A tryptophan stands out in this site on a DUF3783 domain-containing protein from Eubacteriales, where it shares a mostly helical surface with phenylalanines and charged side chains. The starting binder is a helical minibinder of 66 residues. All structures and outcomes here are computed, not measured: each effect comes from comparing how modelled interfaces are rated.

Target: MKARIKKTKEMVLCYHKGNEQLLCLLEKLHVPCQIISDSDLEKTISICLQEREGEQTKSQVEIPEPFLLFSGISQKRFDEILNLLRPDFPKLMKAVVTQHNQNWTVVQLYRELCREQKNFGVHQR

Starting binder: QEELFYKFIKLLEDGQYYSVFRPMVQDSKLPPEEKERFMNLFNEAMRKGDIEKAKKVLKEFFKKIQ

Folding the sequences together gives this model.
């Protein structure tokens, strides 16, 4: 019998850049977590969420920092994650997957995050 | 929609605003001048670090598209 894996409604996509503390925190919450690697950067977010095996795809852009993408996370779970992250990862880049950005590539989403951060100078502190 | 608004508010409170507003405004059915108004108001609030004003802009936007 095949499990209903494609109906998973909660997922955190994690680009950890080798930050083991971040991974450990996410595991403590028992959050469904999928790792995004450098080979996934040119994939769309929706493809990453379908969990296809990480075929290496060369990217022209490196992302220099870790970030999290939240898909389908309940309000309660979202609050728990933010509260856990705040003490140790106050500047961690975070975004919510929406119908408006799910067809963007991971690189495209990160570029938009950077553009928003640049426009909001106080955020960099 | 309401859960999405909640998450955007929480991200703004956490000093995060990533991918919250611009794509939603661009994809909306609002007239072009309203899209420009929302973007200007939101960007100005964020530029000043005025999170409360940014929340108000976001709330008004969600109200208008729904």
């Amino acid at each position: 019998m095949k499990a209903r894996i494609k109906k998973t409604k909660e997922m955190v996509l994690c680009y950890h850049k080798g930050n083991e503390q971040l991974l450990c925190l996410l595991e403590k919450l028992h959050v469904p977590c999928q790792i995004i690697s450098d080979s996934d950067l040119e994939k769309t977010i929706s493809i990453c969420l379908q969990e296809r095996e990480g075929e290496q795809t060369k990217s022209q852009v490196e992302i220099p920092e870790p970030f999290l993408l939240f898909s389908g996370i309940s309000q309660k779970r979202f609050d728990e994650i933010l509260n856990l992250l705040r003490p140790d990862f106050p500047k961690l880049m975070k975004a919510v997957v929406t119908q408006h950005n799910q067809n963007w590539t991971v690189v495209q989403l990160y570029r938009e995050l950077c553009r928003e951060q640049k426009n909001f100078g106080v955020h960099q502190r | 929609q309401e859960e999405l608004f909640y998450k955007f508010i929480k991200l703004l409170e956490d000093g995060q605003y990533y991918s919250v507003f611009r794509p939603m405004v661009q994809d909306s059915k609002l007239p072009p001048e309203e899209k420009e108004r929302f973007m200007n108001l939101f960007n100005e609030a964020m530029r000043k670090g005025d999170i409360e004003k940014a929340k108000k802009v976001l709330k008004e936007f969600f109200k208008k598209i729904q």

The tryptophan is the target's W104. Below, every residue numbered above 66 belongs to the target, and all others belong to the binder. Each mutant is made from the best design so far and compared with it.

## Mutant 1

L11I+D14S+R22K alters a first-helix leucine resting on F78 and two salt-bridging residues: D14 pairs with R86, and R22, in the second helix, with E112. The mutant is predicted to bind worse. It has no reliable pose, so its contacts are unknown, though serine lacks the charge to pair with R86.

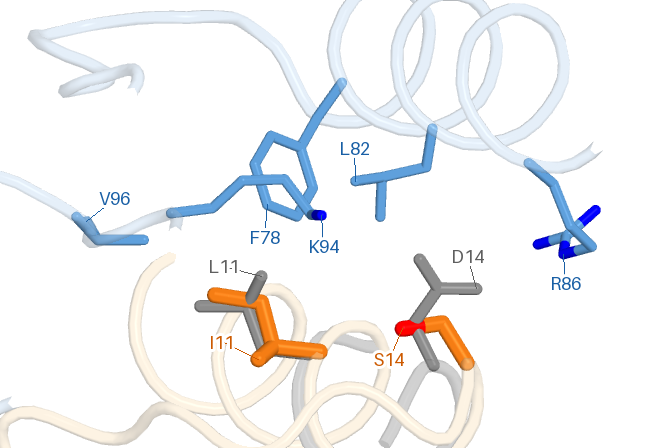
L11I and D14S near the target's F78, R86 and K94, with old side chains gray, new ones orange and target residues blue. In every panel, a dashed line is a polar contact in that particular model; a bond that most other predictions lack is treated as absent in the text.

## Mutant 2

D27E lengthens a second-helix acid that lies against H100 and hydrogen bonds to it. Predicted binding is essentially unchanged. Glutamate makes the same contacts, suggesting room for either acid. D27 stays.

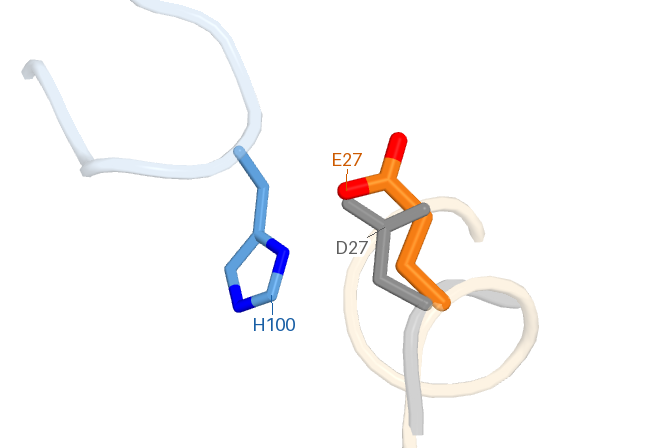
D27E beside the target's H100.

## Mutant 3

D27R+G49F reverses the charge facing H100 and adds a ring at a loop glycine with no consistent target contact. A weaker binder is expected. R27 only grazes H100 and W104, and F49 only brushes H123. The lost hydrogen bond may matter, as may the lost flexibility of glycine.

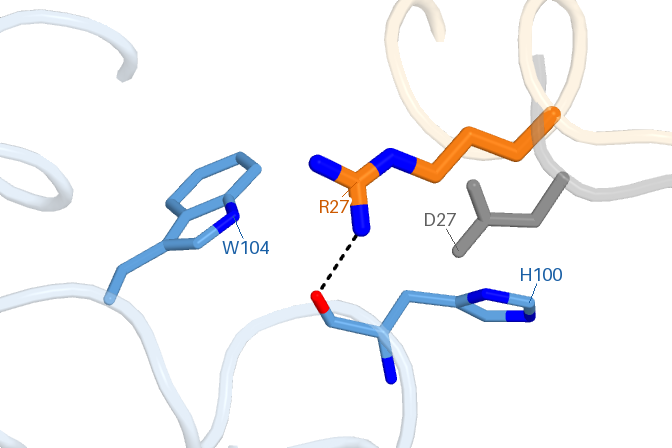
D27R with the target's H100 and W104.

## Mutant 4

In K7I+K10N+S19R, both first-helix lysines lean on F78, and K7 also touches V96 and hydrogen bonds to the backbone of I73. The backbone of loop residue S19 bonds to E116. This mutant is predicted to bind much worse, and no dependable pose emerges. Isoleucine cannot donate the side-chain hydrogen bond of K7, one possible cause among several.

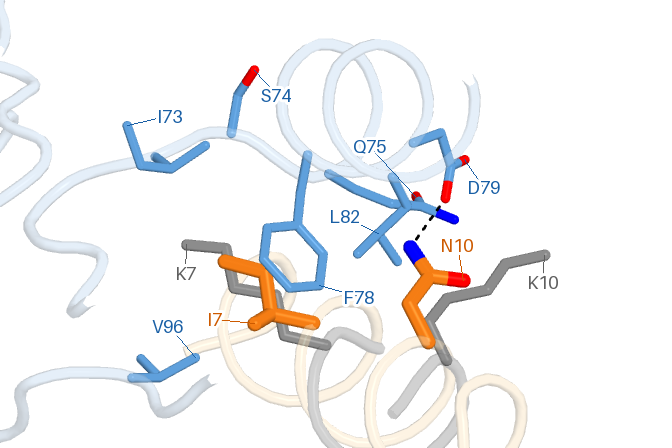
K7I and K10N near the target's I73, F78, D79 and V96.

## Mutant 5

Q16P replaces a glutamine that rests on K94 from the loop after the first helix. The mutant is predicted to bind better and becomes the best design so far. Proline makes no lasting target contact, and Y18 loses touch with M93 and L113. However, the third helix gains backbone hydrogen bonds, from M46 to G121 and from R47 to G121 and V122. Proline restricts the backbone, so it may shape the loop in a way that seats this helix better.

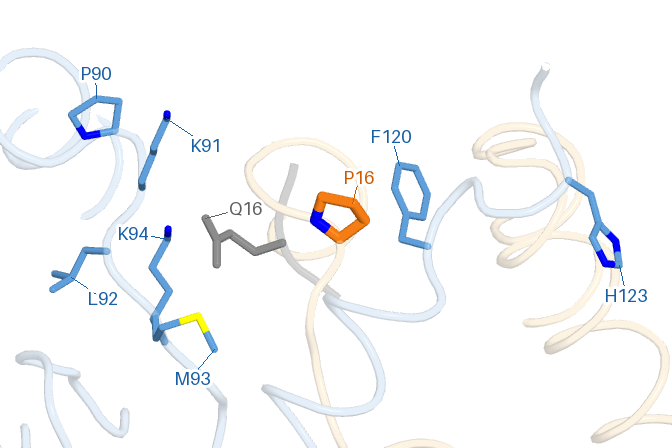
Q16P with the target's P90 through K94, F120 and H123.

## Mutant 6

P16H+I51L changes that proline, which has no steady partner, and a fourth-helix isoleucine lying on F120. The result is expected to be a weaker binder. H16 touches K91 and K94 and hydrogen bonds to K94 and the P90 backbone, while Y18 gains packing. But L51 leaves F120, and the third helix loses its new backbone bonds. Those losses seem to outweigh the extra contacts around the loop.

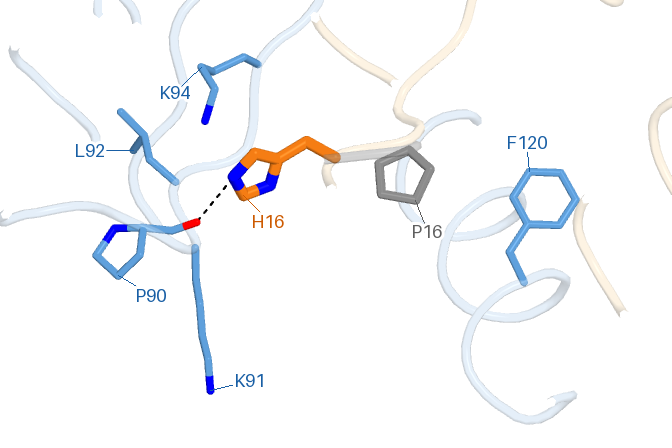
P16H near the target's P90, K91 and K94.

## Mutant 7

E3K+V20N+R22H replaces a first-helix glutamate touching Q75, a loop valine touching T98 and the arginine paired with E112. It is predicted to bind worse. K3 sits near the binder's own K7, a like charge, N20 merely skims T98, N101 and E116, and H22 finds no regular partner. The backbone bonds to G121 and V122 also disappear, leaving several plausible causes.

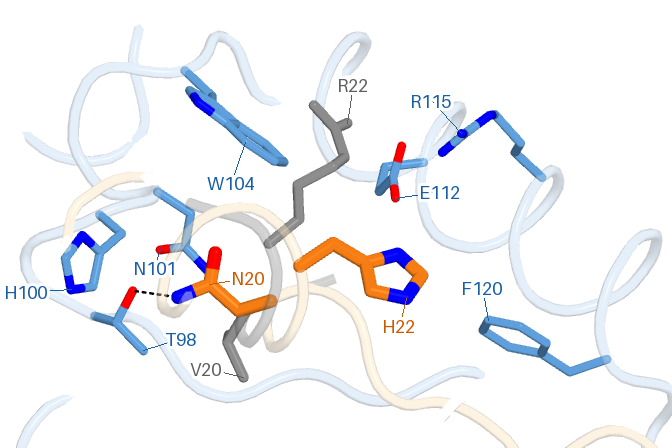
V20N and R22H among the target's T98, N101, E112 and R115.

## Mutant 8

Y17V+S19T changes two loop residues. Y17 lies against Q117 and F120, while S19 touches E112 and bonds to E116 through its backbone. A stronger binder is expected, and both substitutions are carried forward. V17 still reaches F120, T19 adds a side-chain hydrogen bond to E116, and Y18 settles against M93, K94 and L113. These two branched residues may hold the loop in a better shape, though their shares cannot be separated.

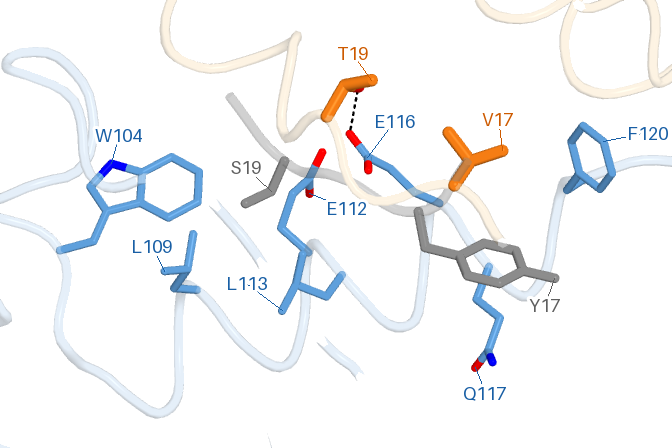
Y17V and S19T with the target's E112, E116, Q117 and F120.

## Mutant 9

L11P+D27E+K48H alters the leucine now touching F78 and K94, the acid bonded to H100, and a third-helix lysine at the fringe of G121, H123 and Q124. The mutant is predicted to bind far worse and has no trustworthy pose. D27E was tolerated alone, so suspicion falls on the others, especially a proline that probably disrupts the first helix.

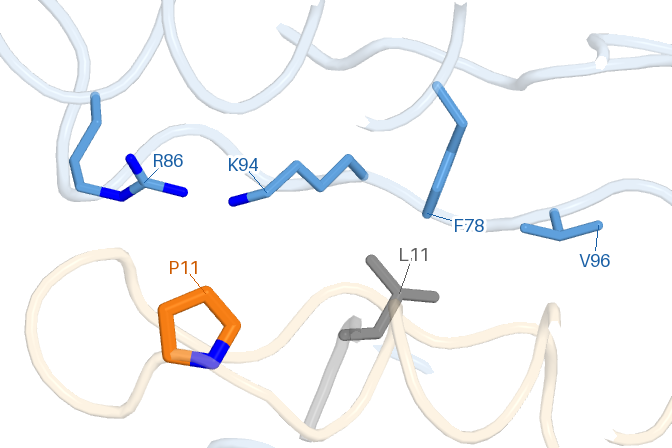
L11P laid onto the earlier design's pose, near the target's F78, K94 and V96.

## Mutant 10

V20G removes a loop side chain that by now nestles among W104, L109, E112 and L113, with its backbone bonded to E116. This is expected to be a much weaker binder. Glycine keeps only the backbone bond. F42 and R47 gain contact with F120, but R22 stops packing on E112, P23 leaves H100, and M46 loses its bond to G121. With the surrounding residues unchanged, the valine's nonpolar packing apparently goes uncompensated.

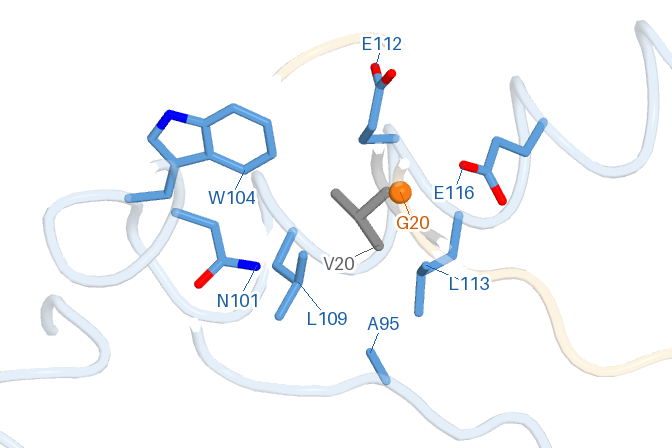
V20G facing the target's W104, L109, L113 and E116.

## Mutant 11

Y18S+V20G+M46L combines the same valine removal with two other substitutions. Y18 lies on M93, K94 and L113 and hydrogen bonds to Q117, while M46 touches F120 and bonds to the G121 backbone. The combination is predicted to bind better and becomes the best design so far.

S18 hydrogen bonds to the K94 backbone and still touches L113, G20 retains its bond to E116, and L46 adds packing on E116 to the methionine's contacts. D14 now reaches L82, and P23 shifts from H100 to N101. Since V20G alone was so costly, Y18S, M46L or both must change its context. Perhaps a loop with two small residues can settle closer to the target.

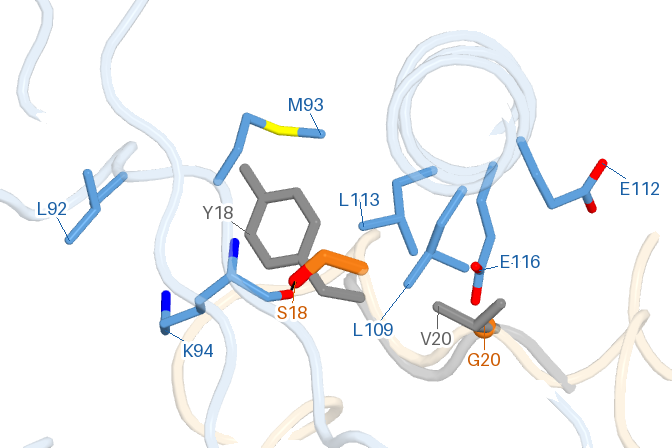
Y18S and V20G with the target's K94, L109, L113 and E116.

## Mutant 12

E3W+V17I+M24P changes the glutamate on Q75, the valine that touches F120 and shares a backbone bond with Q117, and a second-helix methionine on H100. It is predicted to bind far worse. With no credible pose, contacts cannot explain the drop, although a second proline directly after P23 could distort the helix.

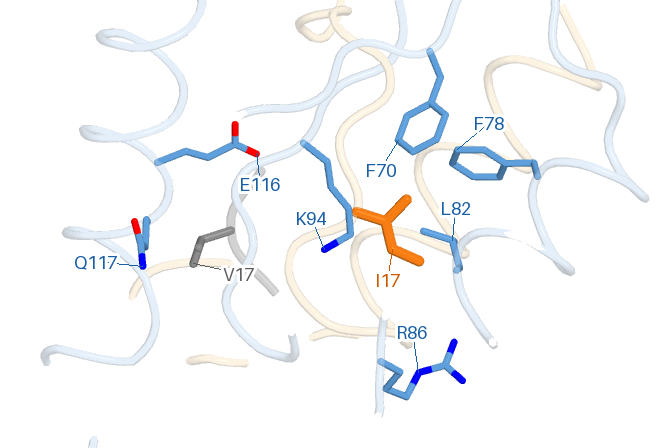
V17I laid onto the earlier design's pose, near the target's K94, E116 and Q117.

## Mutant 13

K10H+D14R+P16L replaces K10, which lies on F78 and pairs with D79, and D14, which touches L82 and pairs with R86 and K94. P16 has no steady contact. A much weaker binder is expected, and its placement is uncertain. Arginine at 14 would face two positive charges, a likely source of repulsion, but the other substitutions may contribute.

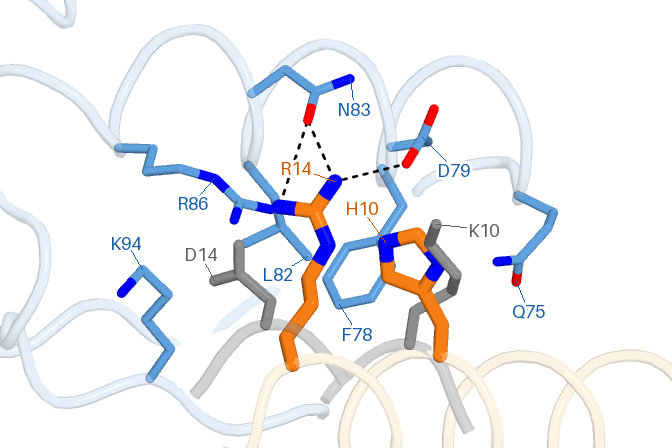
K10H and D14R near the target's F78, D79, R86 and K94.

## Mutant 14

E3D+L46V+K48R makes conservative changes at the Q75 contact, the leucine on E116 and F120, and the lysine whose backbone now bonds to Q124. The mutant is predicted to bind about as well and is not kept. D3 hydrogen bonds to Q75, and V46 touches N119 and F120 while keeping the G121 bond. R48 only brushes G121, and D14 leaves L82. Small gains and losses may cancel.

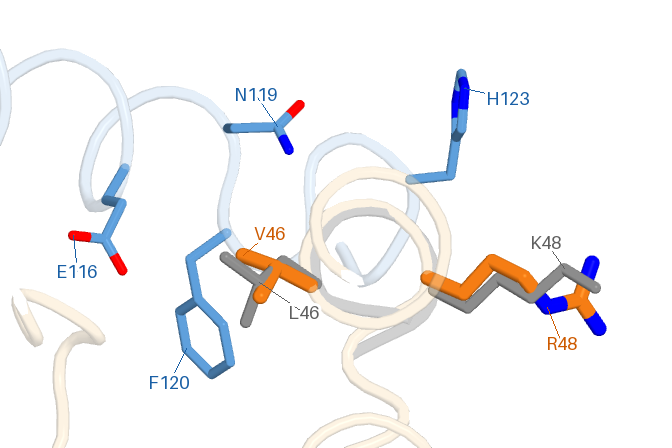
L46V and K48R beside the target's E116, N119, F120 and H123.

## Mutant 15

L11M puts a more flexible nonpolar side chain in place of the leucine on F78. No real change in binding is predicted, so L11 remains. Methionine covers F78 and also reaches K94, suggesting that either residue supplies enough nonpolar surface.

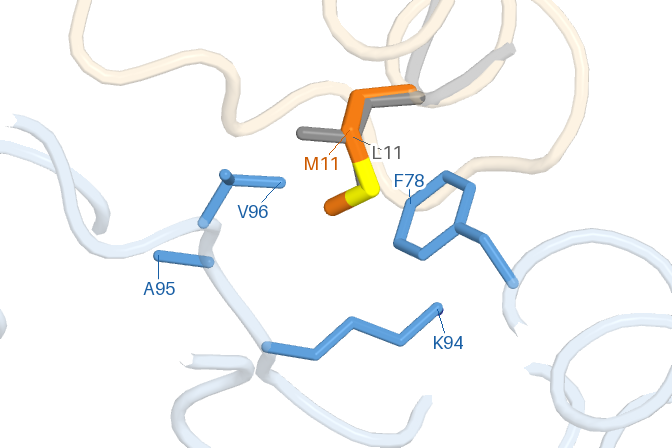
L11M with the target's F78, K94 and V96.

## Mutant 16

K10R+S18F+R47K changes the lysine on F78 and D79 and the serine bonded to the K94 backbone. It also replaces a third-helix arginine that lies along N119, V122 and H123, with backbone bonds to G121, V122 and H123. The mutant is expected to be a far weaker binder.

R10 keeps the salt bridge and bonds to N83, but approaches the like-charged R86. F18 makes broad contact with A95, L109, E112 and L113, whereas K47 retains only N119, through packing and a backbone bond. The loss of backbone pairing along G121 to H123 may outweigh what the ring adds.

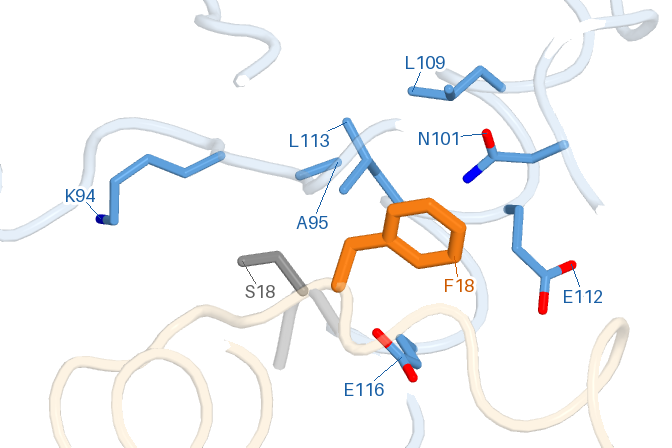
S18F among the target's K94, A95, L109, E112 and L113.

## Mutant 17

K7E+F42V reverses the charge of the lysine that bonds to the I73 backbone and lies on F78 and V96. It also shrinks a third-helix phenylalanine that scarcely meets E116. This mutant is predicted to bind much worse and gives no reliable pose. Glutamate cannot donate a hydrogen bond to a backbone carbonyl, and the smaller valine may loosen the binder's core.

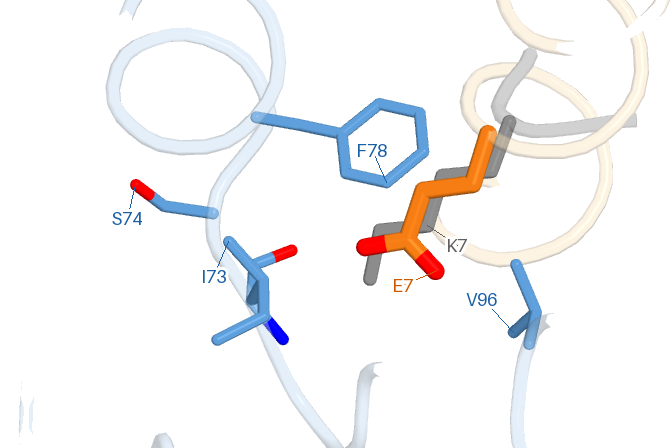
K7E near the target's I73, F78 and V96.

## Mutant 18

L11A+R47I+I51V trims the leucine on F78 and the isoleucine on F120, and replaces the arginine running along N119 to H123. A far weaker binder is expected. A11 loses the target, while V51 still touches F120. I47 touches N119 and H123 but keeps a backbone bond only to H123, and V17 moves from F120 to K94. Uncovering F78 and loosening the backbone pairing are both plausible costs.

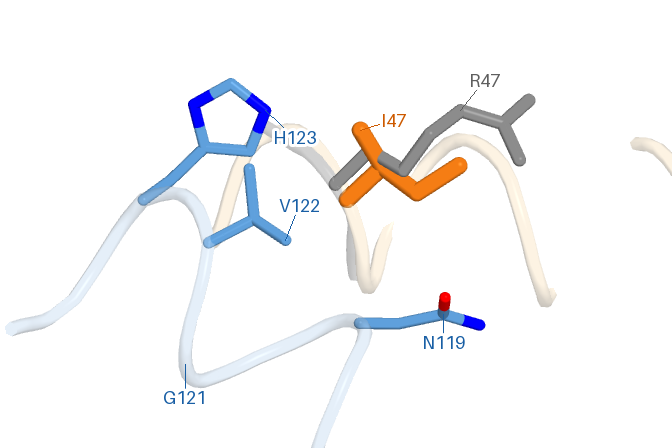
R47I with the target's N119, G121, V122 and H123.

## Mutant 19

F21Y+F42Q adds polarity to phenylalanines in the second and third helices, each only grazing E116. It is predicted to bind worse. Y21 remains marginal and Q42 has no steady contact, yet K10 loses its salt bridge to D79, P23 leaves N101 and L46 leaves E116. These indirect losses suggest that one or both rings support the binder's own shape.

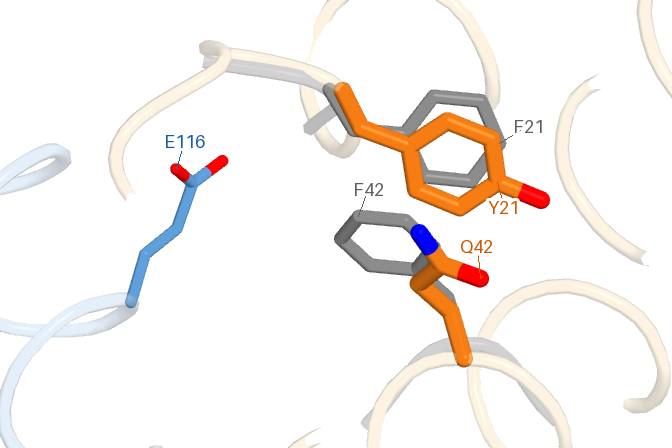
F21Y and F42Q near the target's E116.

## What the target favors

The best design overall is mutant 11, carrying Q16P+Y17V+Y18S+S19T+V20G+M46L. It has a confidently modelled interface and is predicted to bind far better than the starting design.

Final binder: QEELFYKFIKLLEDGPVSTGFRPMVQDSKLPPEEKERFMNLFNEALRKGDIEKAKKVLKEFFKKIQ

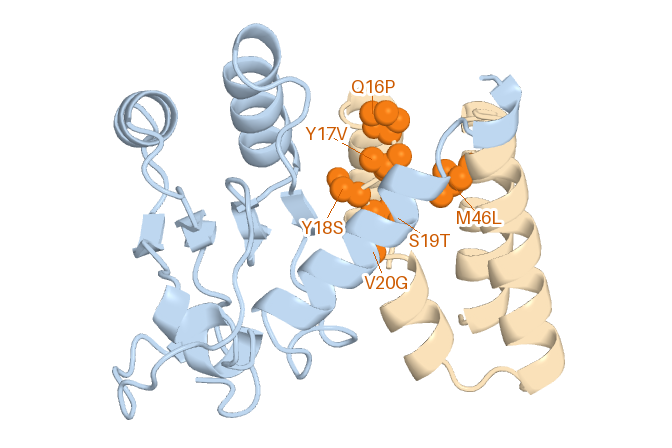
The final complex, with the target pale blue, the binder pale orange and side chains that differ from the start as orange spheres.

Along the first helix, the predictions favor leucine or methionine at 11 against F78, a lysine at 7 reaching the I73 backbone, a lysine at 10 facing D79, and an acid at 14 between R86 and K94. In the loop they favor P16 and the compact run V17, S18, T19 and G20, which hydrogen bonds to K94, E116 and Q117. Glycine at 20 is favored only alongside Y18S+M46L.

In the second helix, the favored arrangement has R22 paired with E112, P23 against W104, and either acid at 27 on H100. Farther along, it has nonpolar residues at 46 and 51 on F120, with R47 holding its backbone against G121 through H123.

The predictions argue against charge reversals at 7, 14 and 27, new prolines within helices, and replacing R47 or the phenylalanines at 21 and 42. These cautions come from combined substitutions, so their individual costs remain uncertain. Extra side-chain contacts do not appear to make up for lost backbone pairing with G121 and its neighbors.